A phenylalanine stands out on the face of the target where this binder docks: a large, flat, greasy side chain on a helix, with small alanines and a valine nearby and a polar loop alongside. The target is a methylated-DNA–protein-cysteine S-methyltransferase from an unclassified member of the Caldilineaceae, a relative of the enzymes that repair alkylated DNA by moving the alkyl group onto one of their own cysteines. The sequence used may be one domain of the protein.

Target sequence: MSAALTSESSLPTGVVNFTTAPCRYGAVLVAATGKGICDVHLDTNRDELTESYRRSAKSAVIWVDGDEQPPWLTAVLNLAEDPTYAFDYPLDIQGTPFQTAVWKALRKIPAGQTTTYGALANSIGKPAAIRAVGAACGANRLALVIPCHRALRKGSGPLDYRWGKAIKQKILAAEAAWVFDSIKTMPQ

The binder is a nanobody, a single antibody domain that usually meets its target through three loops, CDR1 to CDR3. Residues are numbered sequentially along each chain.

Starting nanobody: QVKLEESGGGLVQAGRSLRLSCAASEHDFDILSMGWFRQAPGKERESVAVIVLAVGVKSYADSVKGRFTISRDNAKKTLYLQMNSLKPEDTAVYYCAAFGSDRRNYVSWGQGTQVTVSS

Modelled complex:
């Protein structure tokens, strides 16, 4: 597994509002600043999401009651339910120029499609940077919104995913099923 | 564009087995999402089984769970559907479909193969 230990180069500044909610993959944590969504994390254990986030936060974090349906939570829940949802809620993320290039390329990959780290490296003009692309995927803080689950190692080895291989498998299966279900009535 | 050729259909007695094959013309076969679909007379086409080849994750319709198995041979670039304990309600045209590494966002379909299960 490529750890995100060294690839998290910046954190949002200012007050961070956050909450959790159940979703089809287990539970999701969403965090936002005044500028936009800054964290989306997935886990099967909702309480662990909340406690882990409070423990790791370096700035003021404020719990928001998710029943108030803040728009940043609603946007992520819509995306979790429908992988083709046209997500346009503002983001508050920072990364190196390389990380940003990888994350932008990832966002162009539609639901139901996958790519390899090598193909992704080629697409950003850095074909030799395959391991660095994998590390940039591991540095992604925005599950689903930046769809790093759609980037795969070539071959049949274990899946790498910041939020765990089992969740990555669930997302990929759901996206494939969604695509085939939505077009099952169209021959070609 | 991925080209798909199904084979293995035919007439079979209820309770027996049949194996469908789908040969794919795709050099990146192992990262495709593929599936088997079927359409019975007068009914809409329905999903039977789906596999994400890169990760091996499979999904089945409730009506075929425990009886049908989707599998693949990466070297032959071929998808399979093993159909055991066939029932007359499994009678349909079976289609292979692929989606994935193609540079376009659409599903490639085979021409279909008829499976007829007599009681």

The distinctive residue is the target's Phe180. In the starting model, the nanobody's Ser33 (CDR1), Phe37 (framework) and Val50 (CDR2) all lie against it. Val57 (CDR2) reaches the target's Gln169 and Ala173, while Phe99 (CDR3) covers the loop residues Gly112 and Gln113 and also Val179. Structures and outcomes alike are computed: each effect is a prediction model's judgement of the interface, and no experiment has confirmed any of them. Each variant below is compared with the baseline, the best design so far.

The first variant carries L32N in CDR1 with L53V and K58T in CDR2. Its computed binding goes up, and it becomes the baseline. Leu32 had no steady partner; Asn32 hydrogen-bonds to the target's Thr114, as a polar side chain can. Val53 still makes no steady contact, and Thr58 only grazes Ala173. The whole pose shifts too, bringing Val50 onto Ala176 and Ala177 and Val55 onto Leu152, so the gain belongs to the set.

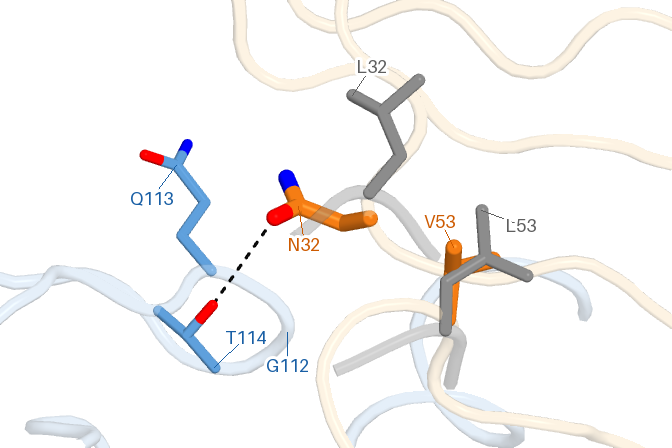
L32N and L53V near the target's Gly112, Gln113 and Thr114, with old side chains gray, new ones orange and target residues blue. These views use one predicted model apiece and draw its polar contacts as dashes; the text goes by what most predictions agree on, which may be fewer bonds.

Next come S33A, V55G and S101A, in CDR1, CDR2 and CDR3. This variant ranks far worse, and the baseline stands. Val55 had been resting on the target's Leu152 and Leu159, and glycine has no side chain to replace it, which may contribute. The model finds no trustworthy placement for the variant, however, so there are no new contacts to read and the three substitutions can't be separated.

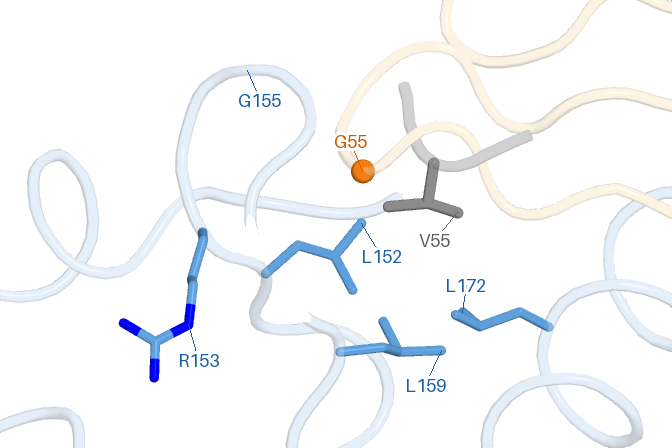
V55G near the target's Leu152, Arg153, Gly155, Leu159 and Leu172.

Another variant combines V55F and S59G in CDR2 with F99L in CDR3. By the model it is less likely to bind, and it is set aside. Phe55 keeps Leu152 but trades Leu159 for Thr116. Gly59 has only a faint contact with Ala173, where Ser59 had a firm one. Leu99 holds Val179 and Phe180 but loses Gln113, perhaps because it lacks the broad aromatic face of phenylalanine.

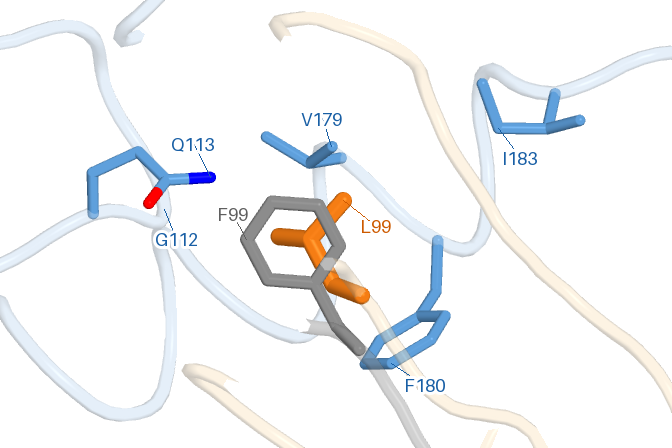
F99L near the target's Gly112, Gln113, Val179, Phe180 and Ile183.

V50P and V57I in CDR2 now join A98Y in CDR3. Computed binding is essentially unchanged, and the baseline stays. Pro50 keeps all of Val50's neighbors: Ala176, Ala177 and Phe180. The larger Ile57 adds Leu172 to Gln169 and Ala173, whereas Tyr98 finds no steady partner. Elsewhere, Ser33 gains a hydrogen bond to the backbone of Gly112, but Phe99 comes away from Phe180. Gains and losses may roughly cancel.

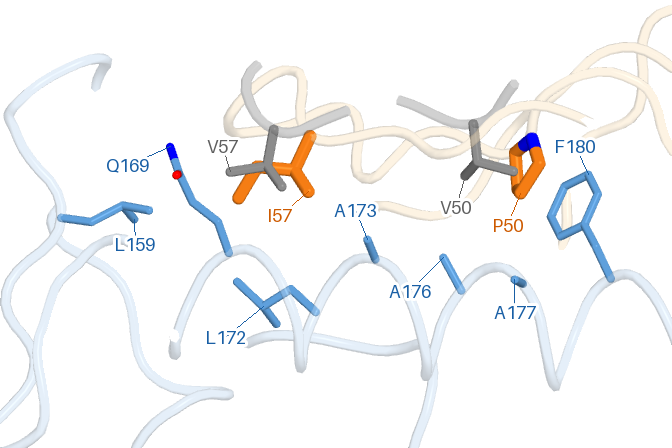
V50P and V57I near the target's Leu159, Gln169, Leu172, Ala173, Ala176, Ala177 and Phe180.

V57I returns, this time with D102G and R104P in CDR3. The variant ranks better and becomes the baseline. Ile57 reaches Leu172, though its hold on Ala173 loosens. Asp102 and Arg104 had no steady contacts; now Gly102 makes a backbone hydrogen bond to the target's Gln113, and Pro104 rests on the same residue. Gly100 adds another backbone hydrogen bond there. These gains come despite the loss of Asn32's bond to Thr114, perhaps because the reshaped loop fits Gln113 more closely.

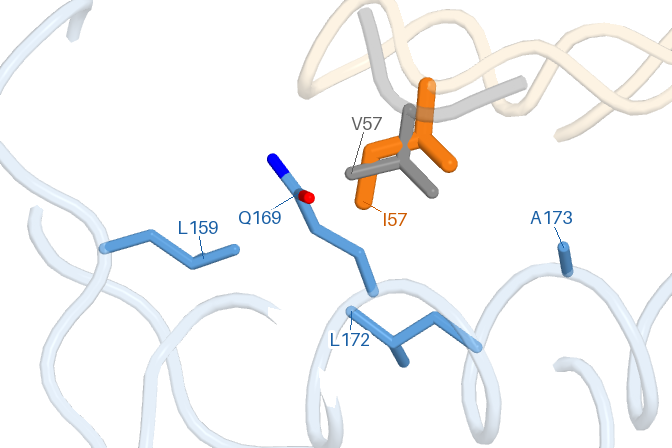
V57I near the target's Leu159, Gln169, Leu172 and Ala173.

A54M and S59W enlarge two CDR2 side chains, and A98Y enlarges one in CDR3. This variant ranks far worse and is dropped. Met54 lies against Thr116 and Leu152, and Trp59 covers Ala177 and Phe180, yet Tyr98 gains nothing steady. The pose shifts, Ser33 leaves Phe180, and Gly102 loses its bond to Gln113. Added bulk may push the loops out of place, though the contacts alone don't account for so large a fall.

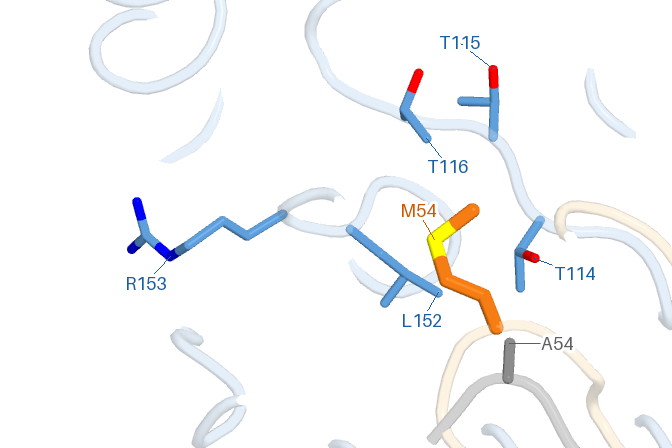
A54M near the target's Thr114, Thr115, Thr116, Leu152 and Arg153.

V52I in CDR2 is paired with R103D in CDR3. Computed binding goes up, and the pair joins the baseline. Val52 only brushed the target's helix, while Ile52 sits firmly on Leu172 and Ala176, consistent with a larger greasy side chain filling more of a greasy surface. Asp103 touches Gln113 as lightly as Arg103 did. Asn32 regains its hydrogen bond to Thr114 and adds one to that residue's backbone, while Phe99 gives up Gly112 and Ala176.

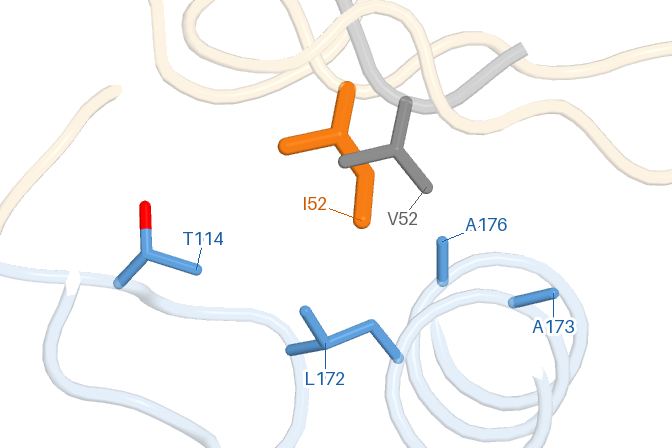
V52I near the target's Thr114, Leu172, Ala173 and Ala176.

The following variant has V55I and I57V in CDR2 and S101Y in CDR3. It ranks far worse, and the baseline holds. Val55 had been on Leu152, Ile57 on Gln169, Leu172 and Ala173, and Ser101 lightly against Gln113. No reliable pose emerges, so the contacts can't explain the drop. Valine at 57 served in earlier baselines, which makes it an unlikely culprit by itself.

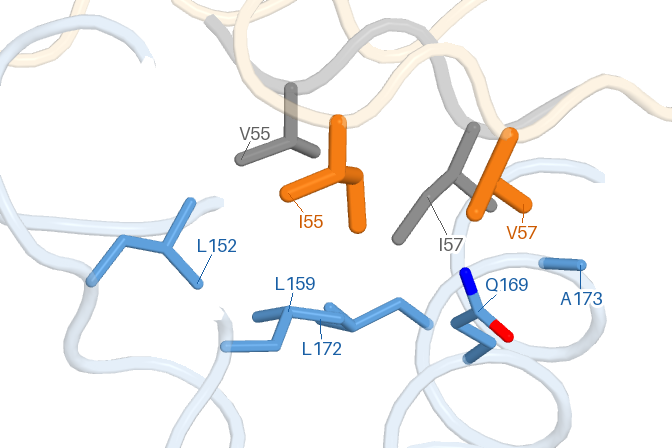
I57V and V55I near the target's Leu152, Leu159, Gln169, Leu172 and Ala173.

S33D in CDR1 is tested alongside I52N and I57A in CDR2. By the model this variant is much less likely to bind, and it goes no further. Ser33 was against Phe180, Ile52 on Leu172 and Ala176, and Ile57 on Gln169, Leu172 and Ala173. Putting a charge, a polar group and a much smaller side chain at these largely greasy contacts plausibly weakens them, but the model gives no dependable pose to check.

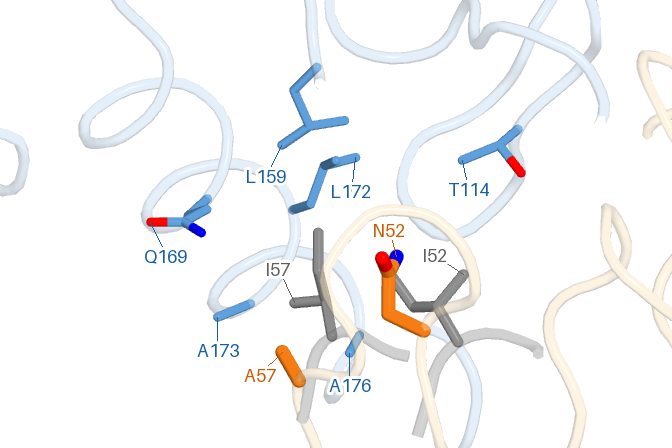
I57A and I52N near the target's Thr114, Leu159, Gln169, Leu172, Ala173 and Ala176.

F29D in CDR1 comes with S101K and N105Y in CDR3. The variant ranks better and becomes the baseline. Lys101 hydrogen-bonds to the backbone of Thr114, within reach of its long, polar-tipped side chain, where Ser101 only grazed Gln113. Tyr105 lightly meets Gln113 and Ile183 in place of Met186. Position 29 touches nothing on the target before or after, and Gly100 loses its bond to Gln113.

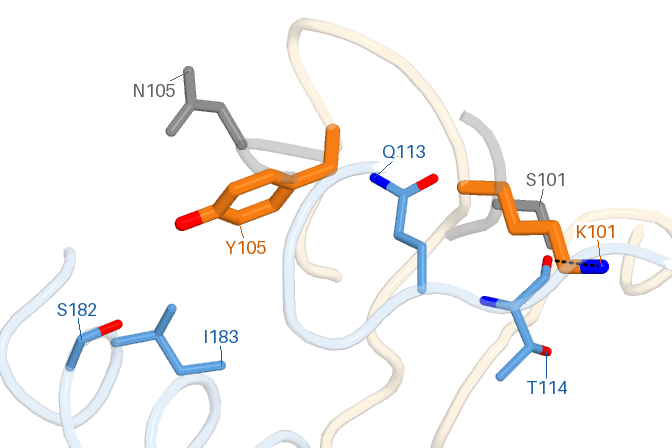
N105Y and S101K near the target's Gln113, Thr114, Ser182 and Ile183.

S33I is now combined with K101R and Y105F. Computed binding falls a long way, and the baseline stays. On paper the contacts look rich: Ile33 covers Gly112, Ala176 and Phe180, Arg101 keeps the bond to Thr114's backbone, and Phe105 settles on Val179 and Ile183. But Asn32 loses both hydrogen bonds to Thr114, and Arg45 loses its bond to Met186's backbone. Extra greasy contact may not repay those polar losses.

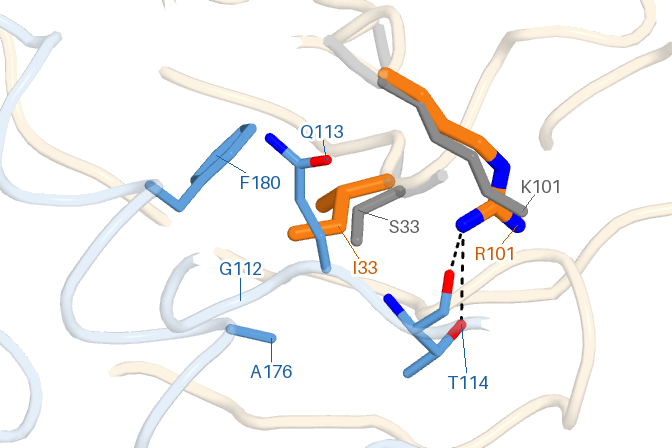
S33I and K101R near the target's Gly112, Gln113, Thr114, Ala176 and Phe180.

N32Y, F99Y and Y105L form another trio. The variant ranks about level with the baseline, which is kept. Tyr32 lies on Gln113 and Thr114 but gives up Asn32's hydrogen bonds. Tyr99, with its added hydroxyl, bonds to Gln113 yet lets go of Phe180, and Leu105 rests on Gln113. Arg45 and Lys101 also lose hydrogen bonds. New packing and lost polar contacts may offset each other.

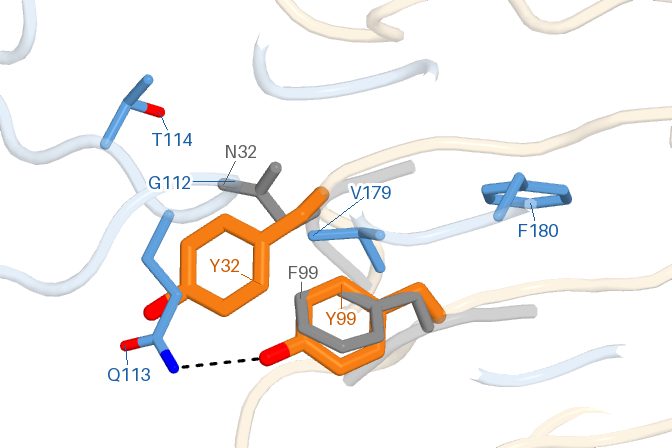
F99Y and N32Y near the target's Gly112, Gln113, Thr114, Val179 and Phe180.

S33F and M34V alter CDR1, and T58F alters CDR2. This variant ranks far worse and is not carried forward. Ser33 had rested on Phe180, Met34 had just reached it, and Thr58 had lightly met Ala173. Two large aromatic rings where small side chains sat may be too much bulk, but without a credible pose that remains a guess.

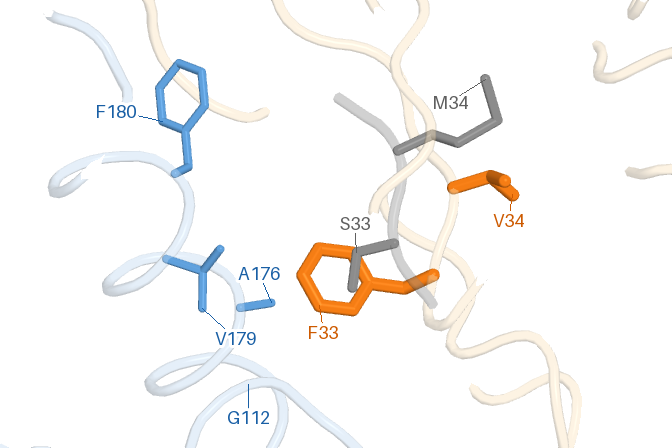
S33F and M34V near the target's Gly112, Ala176, Val179 and Phe180.

D30S in CDR1 accompanies G100D in CDR3. The computed ranking drops sharply, and the baseline remains. Neither residue at position 30 has a steady contact, and Asp100 grazes Gln113 just as Gly100 did. Around them, Arg45 loses its hydrogen bonds to the backbones of Lys184 and Met186, and Phe99 leaves Gln113 for Ile183. These contacts don't explain a fall of this size.

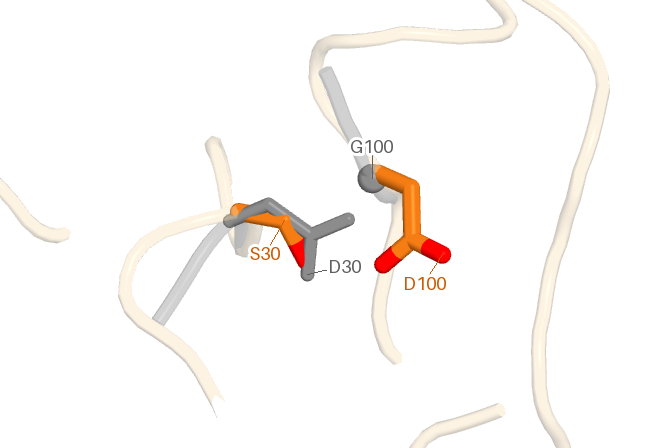
D30S and G100D, with no target residue close enough to be drawn.

I52V and I57L in CDR2 are joined by F99L in CDR3. The variant ranks worse and is left behind. Val52 retreats to light touches on Leu172 and Ala176, as a shorter side chain might. Leu57 loses Ala173, and Leu99 swaps Gln113 for Ile183. Lys101's bond to Thr114 disappears as well, while Ser47 gains one to the target's Asp181.

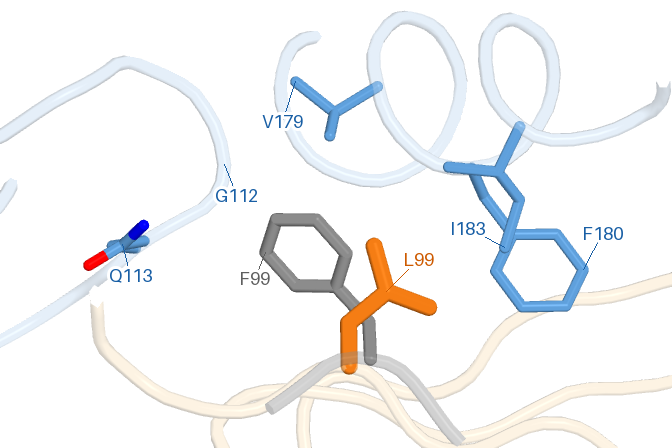
F99L near the target's Gly112, Gln113, Val179, Phe180 and Ile183.

D28T in CDR1 appears with F99V in CDR3. Computed binding hardly moves, so the baseline is unchanged. Position 28 makes no steady contact either way. Val99 stays on Val179 and Phe180 but is too small to keep Gln113. Gly100's backbone bonds to Gln113 instead, while Lys101 loses Thr114, a trade that may balance out.

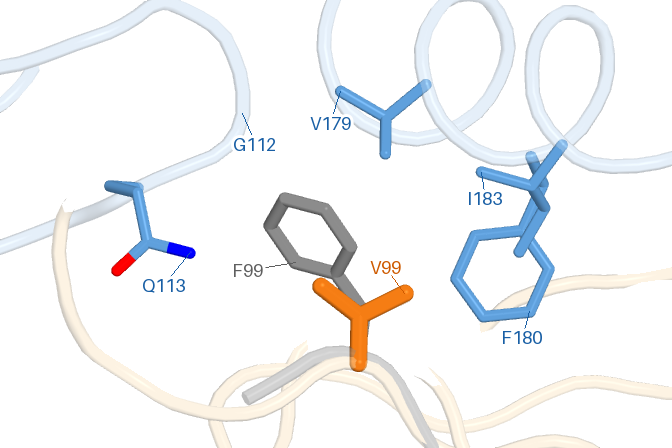
F99V near the target's Gly112, Gln113, Val179, Phe180 and Ile183.

F99V and G100D come together with Y106K, all in CDR3. By the model this variant is more likely to bind, and it becomes the baseline. Val99 now meets only Phe180, but Asp100 makes a backbone hydrogen bond to Gln113, and Pro104 nestles against Pro110, Gln113 and Val179. Lys106 has no steady contact. The smaller Val99 may leave room for Pro104 to close in. G100D fared badly beside D30S, so its effect depends on its company.

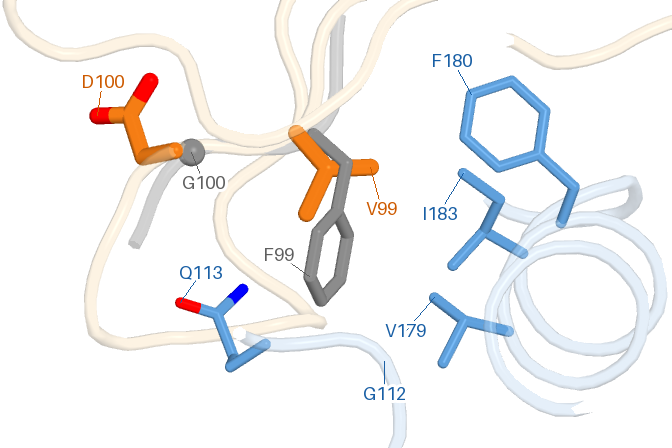
F99V and G100D near the target's Gly112, Gln113, Val179, Phe180 and Ile183.

S33V, I57L and K101V touch all three loops. The variant ranks far worse, and the baseline stands. Val33 brushes Gly112 and Ala176 as well as Phe180, Leu57 again loses Ala173, and Val101 meets Gln113 as faintly as Lys101 did. Asn32 drops its hydrogen bonds to Thr114, and Pro104 leaves Pro110. The lost polar contacts may matter more than the added greasy ones.

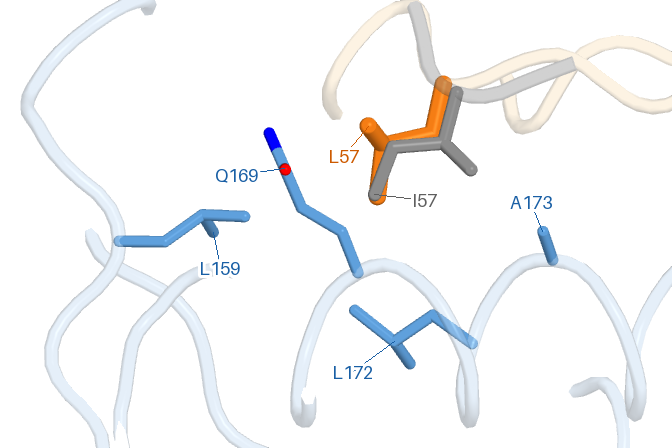
I57L near the target's Leu159, Gln169, Leu172 and Ala173.

The best design overall is therefore the variant with F99V, G100D and Y106K, built on the earlier gains. It ranks far better than the starting nanobody, and the model places it with confidence.

Final nanobody: QVKLEESGGGLVQAGRSLRLSCAASEHDDDINSMGWFRQAPGKERESVAVIIVAVGITSYADSVKGRFTISRDNAKKTLYLQMNSLKPEDTAVYYCAAVDKGDPYKVSWGQGTQVTVSS

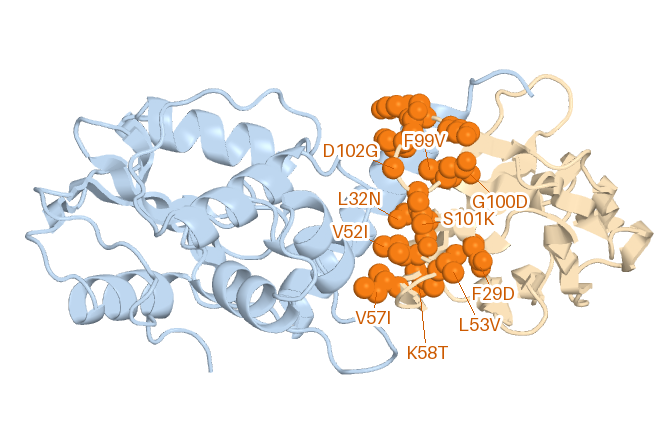
The whole final complex, target pale blue and binder pale orange, with the side chains that differ from the start as orange spheres.

What does this target want from a binder? The predictions favor greasy, branched side chains in CDR2 against the helices: isoleucine at 52 and 57, near the target's Leu172, and valine at 55, on Leu152. Asparagine or alanine in that patch appears only in a variant that falls far, and leucine at 57 only in variants that rank worse. At 55, glycine, phenylalanine and isoleucine all sit in losing combinations.

Beside the polar loop, asparagine at 32 suits Gly112, Gln113 and Thr114, though tyrosine there comes out about even in company. Serine at 33 looks best left alone: alanine, aspartate, isoleucine, phenylalanine and valine all occur in variants that fall far, though never by themselves. In CDR3, Gly102 and Pro104 fit around Gln113, and position 99 accepts phenylalanine or valine, while leucine appears only in losing sets. Lysine at 101 belongs to the best design, but its hydrogen bond to Thr114 comes and goes, so the reason for its value is unsettled.

The predictions also advise against bulk at 58 and 59, and against assuming that more contact means better computed binding. Most substitutions were tested in company, so these are preferences to test one at a time.